# Mutating a helical minibinder against SdhE

The target is the bacterial FAD assembly factor SdhE: MKNKLSAKIKWRCRRGMLELDLLLFPFYEKNFEQLSSSNQKLFIKFLDSPDPAIYNWFLGAETPPDEFQLIIEQLREFHHTTASS

The starting design is a 74-residue minibinder: SLEADIARLARETRDFREMLLDFGKDMKALIAELKKAGGKERRETLDAMSTLFKAVGDRARSISELIDKIRAAQ

The site runs from a target helix carrying K4, K8, K10, W11 and R12, through a loop from R14 to M17, into a helix carrying L18, E19, D21 and L22. Its first stretch surrounds a tryptophan with positive charges, while its last mixes leucines with acids. Two binder helices lie across this surface, and all mutations are made in the binder. Every structure and every effect on binding described here is predicted by computation, not measured.

Each round is compared with the reference, the best design so far, which is initially the starting design.

## Round 1: E12K/A48M

Binder E12, in helix 1, rests on target L18, while A48, in helix 2, grazes target K4 and K8. The double mutant is predicted to bind far worse and is dropped. No reliable complex emerges. Methionine may crowd the target helix, but its effect cannot be separated from the charge reversal.

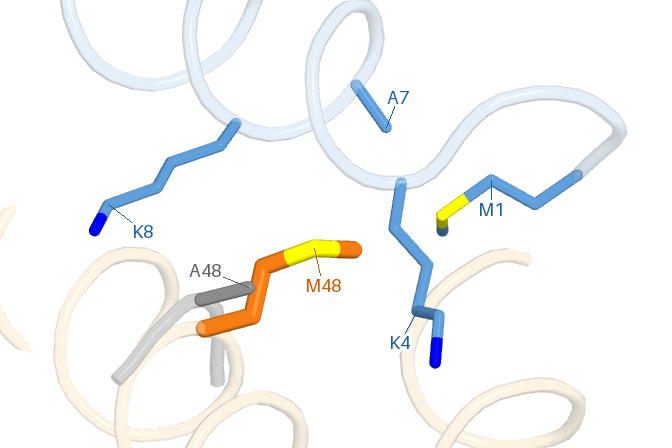
A48M beside target M1, K4, A7 and K8, with the old side chain gray, the new one orange and target residues blue. In every panel, a dashed line is a polar contact in that particular model; the discussion ignores those that don't recur across predictions.

## Round 2: T45V

T45, in binder helix 2, only brushes target K4. Replacing its hydroxyl with a methyl is expected to make little difference, so the reference stays. Valine settles against K4, and binder R59 gains a hydrogen bond to the target G16 backbone, but these additions bring no evident benefit.

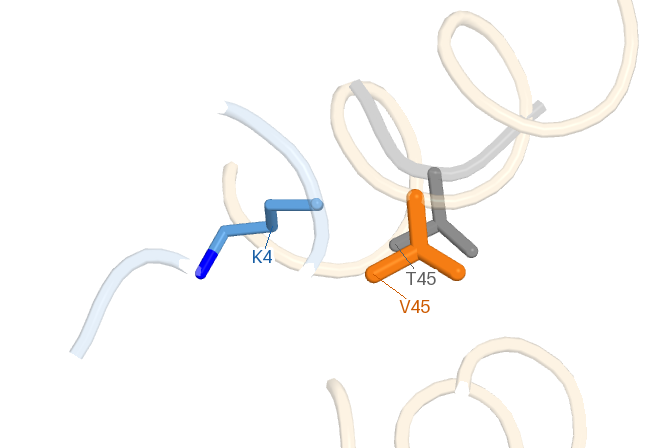
T45V beside target K4.

## Round 3: D47S/A55R

In binder helix 2, D47 forms a salt bridge with target K8, and A55 lies against target W11. The pair is expected to hurt greatly and is discarded. The binder has no dependable placement. Plausibly, serine gives up a useful charge pair, or arginine is too large and too positive for the space beside W11.

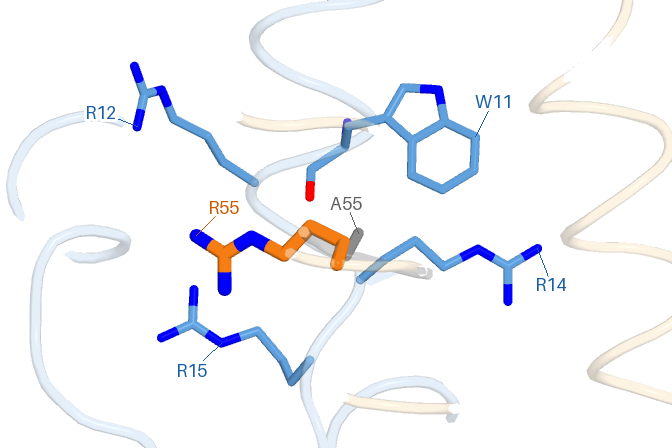
A55R among target W11, R12, R14 and R15.

## Round 4: E41F

E41, near the start of binder helix 2, pairs with the charge of target K4. With phenylalanine here, the design is predicted to bind far worse, and E41 is retained. The bound arrangement becomes uncertain. Since this mutation stands alone, it suggests that the lysine's surroundings suit an acid much better than a bulky, uncharged ring.

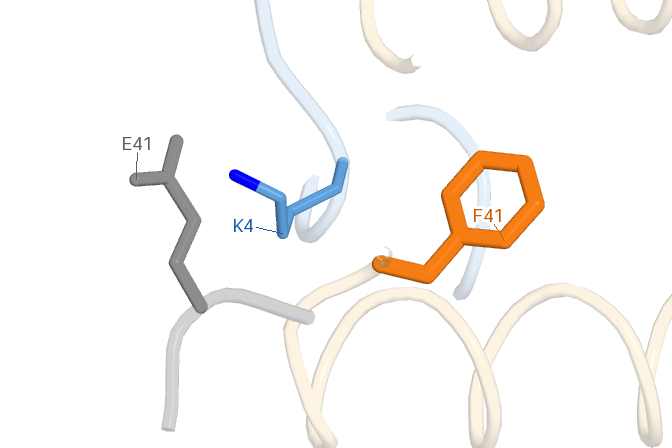
E41F near target K4, with the variant superimposed on the reference pose.

## Round 5: A29M/E41F

The same phenylalanine now accompanies a change at binder A29, which touches target M1 from helix 1. This combination is also expected to hurt severely and is set aside. Again no convincing complex forms. E41F could account for that by itself, and methionine does not rescue it.

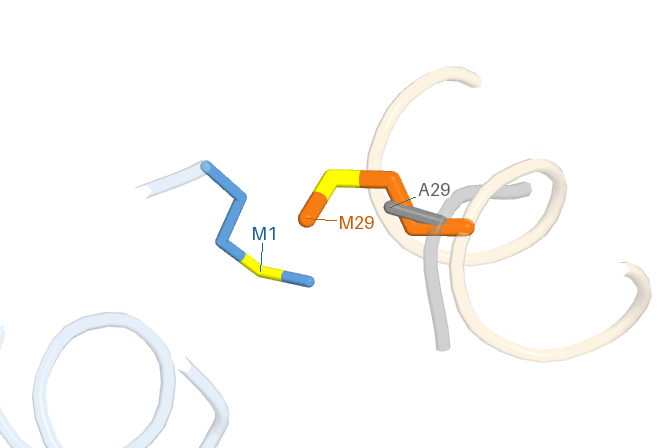
A29M near target M1, with the variant superimposed on the reference pose.

## Round 6: E44K/R59Y

In binder helix 2, E44 leans on target K4. Binder R59 forms a salt bridge with target D21, hydrogen-bonds to the R15 backbone and touches L18, though it lies near the like charge of R14. Predicted binding is far worse, and the reference stands. The new contacts cannot be assigned reliably. Lysine may repel K4, and tyrosine cannot reproduce the salt bridge, so either could be responsible.

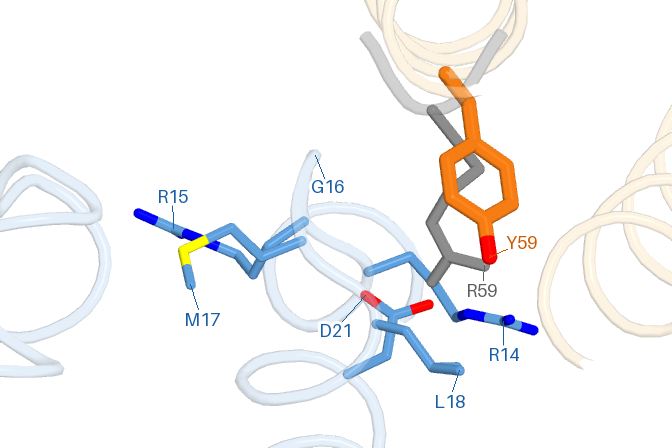
R59Y overlaid on the reference pose, with target R14 through L18 and D21.

## Round 7: D22W/D47R

Binder D22, in helix 1, pairs with target K10 and touches W11, while binder D47 pairs with target K8. Replacing both acids is expected to hurt greatly, and neither change is kept. The binder finds no well-defined position, probably because it loses charge complementarity with the basic helix, although tryptophan's bulk may contribute.

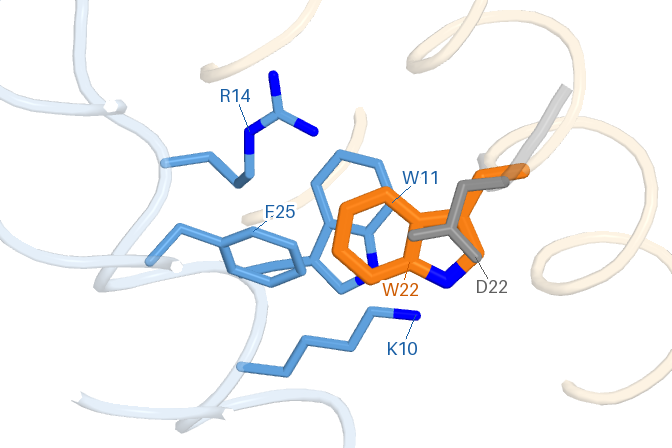
D22W overlaid on the reference pose, with target K10, W11, R14 and F25.

## Round 8: E12N/A29E

Along binder helix 1, E12 touches target L18 and A29 touches target M1. The variant is predicted to bind better and becomes the reference. N12 still rests on L18, E29 has no lasting partner, and binder R59 gains a hydrogen bond to the target G16 backbone. That bond also appeared in round 2 without benefit. Shifting negative charge from the acidic end of the site toward the basic end may help, but neither mutation can take the credit alone.

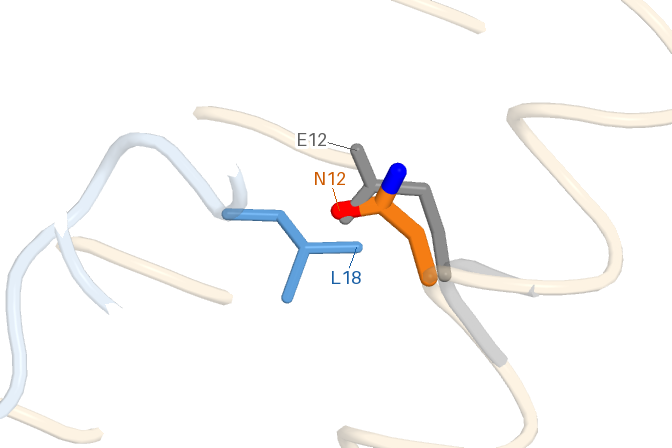
E12N beside target L18.

## Round 9: S50R

S50, in binder helix 2, makes no persistent contact with the target. Arginine is expected to leave binding about the same and is not adopted. It also finds no steady partner, which probably explains the indifference.

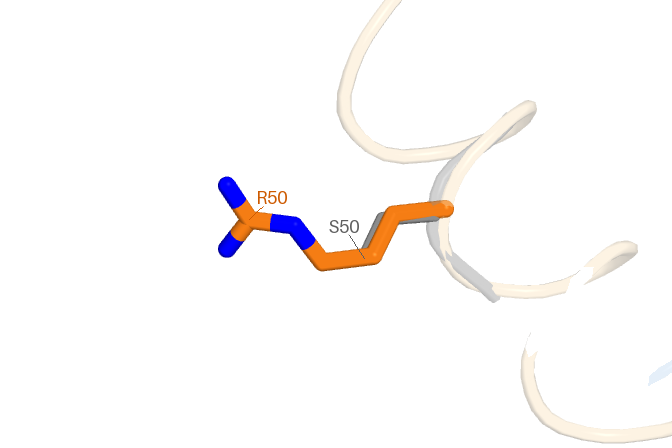
S50R, with no target residue near enough to draw.

## Round 10: R8M/D26N

In binder helix 1, R8 forms a salt bridge with target E19. Binder D26 forms another with target K10 and hydrogen-bonds to W11. The mutant is predicted to bind far worse and is rejected. M8 loses steady contact, while binder R11 comes to rest on target L18. N26 hydrogen-bonds to both K10 and W11, but these neutral contacts apparently cannot make up for the lost salt bridges.

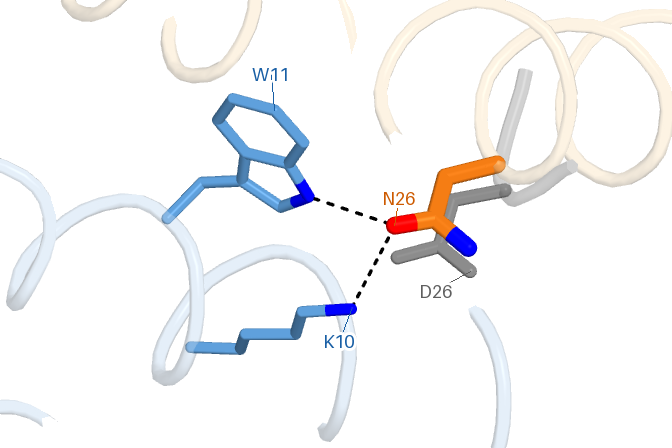
D26N beside target K10 and W11.

## Round 11: R8K/D22M

This round changes binder R8, the partner of target E19, and binder D22, which meets target K10 and W11. The pair is expected to hurt badly, leaving the reference in place. The new lysine preserves the bridge to E19. M22 spreads across target K10, W11, R14 and F25 but cannot form a salt bridge. The missing acid is the likelier cause, though it is not tested alone.

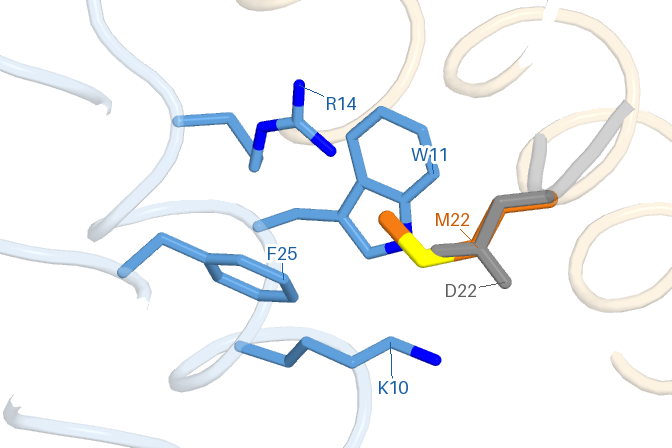
D22M among target K10, W11, R14 and F25.

## Round 12: M19R/V56A

M19, in binder helix 1, lies against target W11 and R14, and V56, in helix 2, just reaches W11. This design is predicted to bind far worse and is dropped. It yields no trustworthy bound structure. Arginine would bring positive charge close to target R14, while alanine might loosen the packing around the tryptophan.

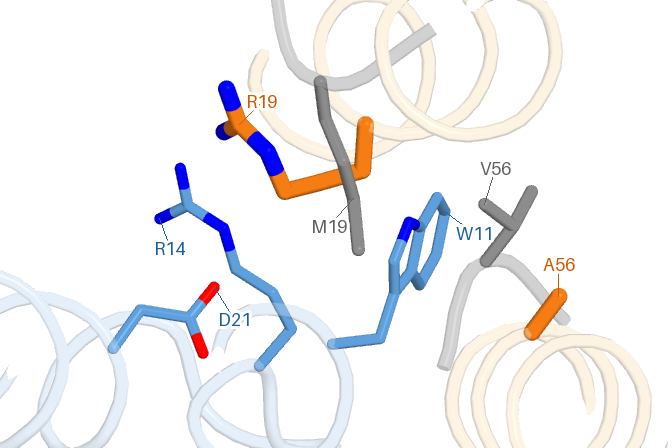
M19R/V56A with target W11, R14 and D21.

## Round 13: D15E

D15, in binder helix 1, forms a salt bridge with target R14 and touches L18, but sits close to the like charge of target D21. Lengthening it by one methylene is expected to help, and E15 enters the reference. Glutamate keeps the L18 contact while losing both the bridge and the close approach to D21. Relief of repulsion seems to outweigh the lost attraction.

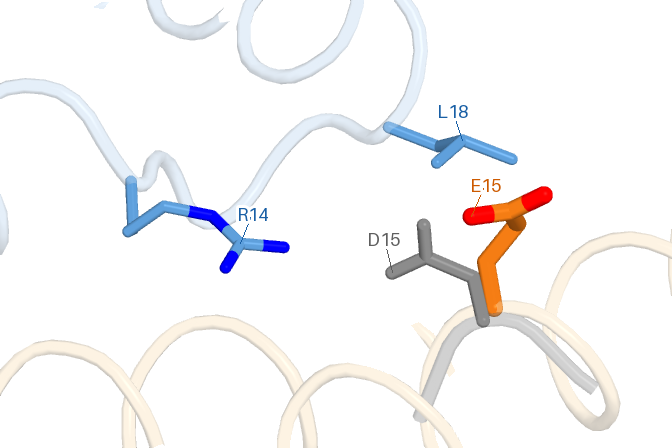
D15E beside target R14 and L18.

## Round 14: E15K/E65K

Binder E15 now rests on target L18, whereas E65, in helix 2, has no stable target contact. With both charges reversed, the design is predicted to bind better and becomes the reference. K15 lies along target L18 and L22, and K65 remains unengaged. Lysine's hydrocarbon stem suits leucines, and both mutations may improve electrostatics near target E19 and D21, although neither makes a salt bridge. Their separate contributions are unknown.

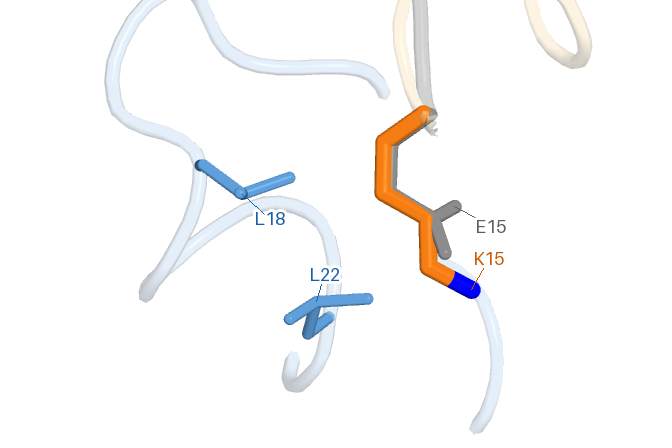
E15K beside target L18 and L22.

## Round 15: T51D/L52W

These neighbours in binder helix 2 both press against target W11, and T51 also meets target K8. The mutations are expected to hurt greatly and are not retained. No clear binding geometry remains. A charge against the tryptophan ring, an oversized neighbour, or both may spoil a close fit.

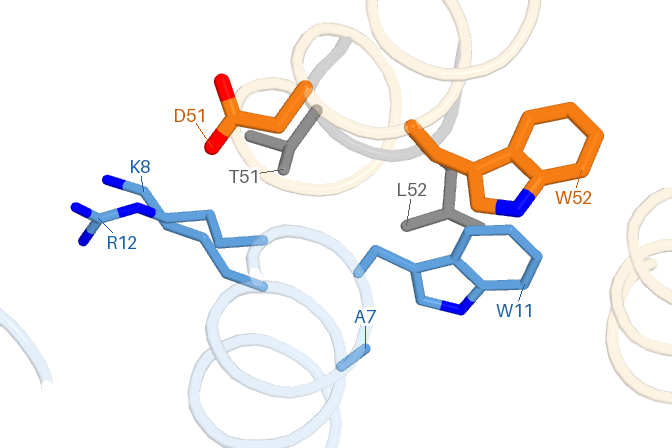
T51D/L52W overlaid on the reference pose, with target A7, K8, W11 and R12.

## Round 16: R8F/E33L

Toward opposite ends of binder helix 1, R8 and E33 form salt bridges with target E19 and K4, respectively. Predicted binding is essentially unchanged, so the reference holds. F8 only skims target L18 and E19, and L33 does the same at target N3 and K4. These outer bridges appear dispensable here, which points toward D26N and D22M as the costly changes in rounds 10 and 11.

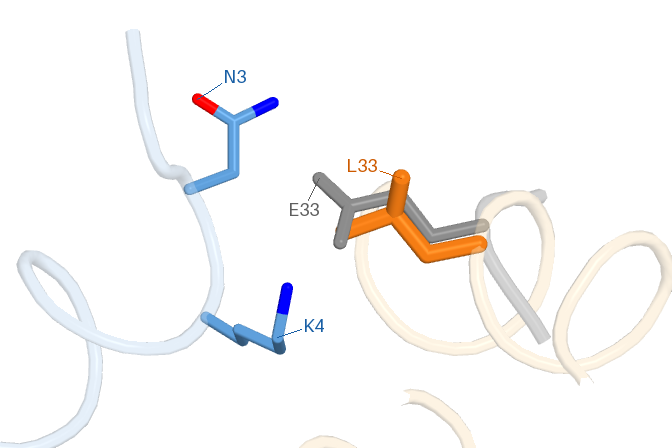
E33L beside target N3 and K4.

## Round 17: R11M/D26S

In binder helix 1, R11 touches target L18, while D26 pairs with target K10 and hydrogen-bonds to W11. The variant is predicted to bind worse and is not kept. M11 maintains the L18 contact, and S26 both touches and hydrogen-bonds to W11. The bridge to K10 is the obvious loss, consistent with round 10, though R11M may also contribute.

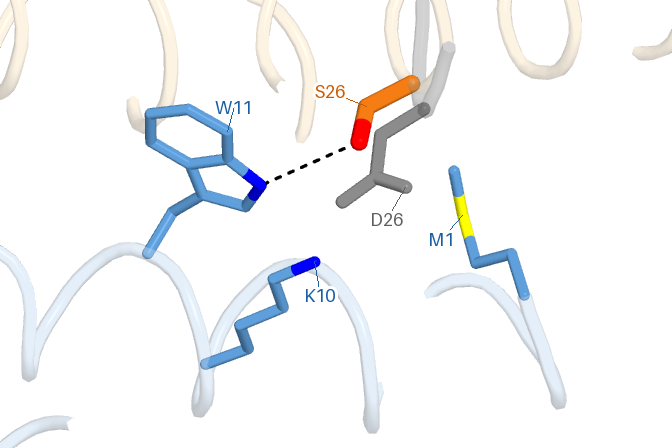
D26S with target M1, K10 and W11.

## The resulting design: E12N/D15K/A29E/E65K

The best design overall is the reference from round 14: SLEADIARLARNTRKFREMLLDFGKDMKELIAELKKAGGKERRETLDAMSTLFKAVGDRARSISKLIDKIRAAQ

It is predicted to bind far better than the starting design, and its interface is modelled with confidence.

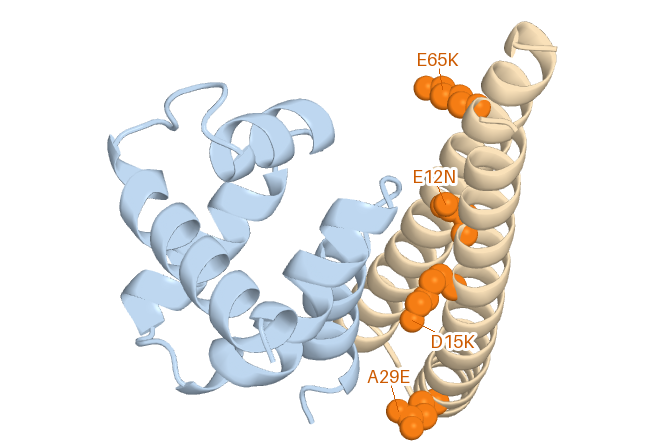
The whole final complex, with the target pale blue, the binder pale orange and the side chains changed by E12N/D15K/A29E/E65K as orange spheres.

## What SdhE wants from a binder

The predictions favor a snug, largely nonpolar cradle for target W11, built from binder M19, F23, T51, L52 and A55. Variants that add charge or bulk to these residues fare much worse, although each carries two mutations and F23 is untested.

Facing the basic target helix, they favor acids: binder D22 for target K10 and R14, D26 for target K10 and W11, and D47 for target K8. Extra packing or neutral hydrogen bonds appear to be poor substitutes. Phenylalanine at binder position 41 is best avoided, even though E41 makes no steady contact in the final complex. The outer bridges from binder R8 and E33 seem more negotiable.

At the other end, the favored design lays binder R11, N12 and K15 against target L18, with K15 extending to L22. Binder R59 pairs with target D21 and, together with binder S62, hydrogen-bonds to the backbone of the target loop. Here the predictions favor keeping those donors, offering the leucines neutral or positive side chains that can pack against them, and avoiding a short acid next to target D21.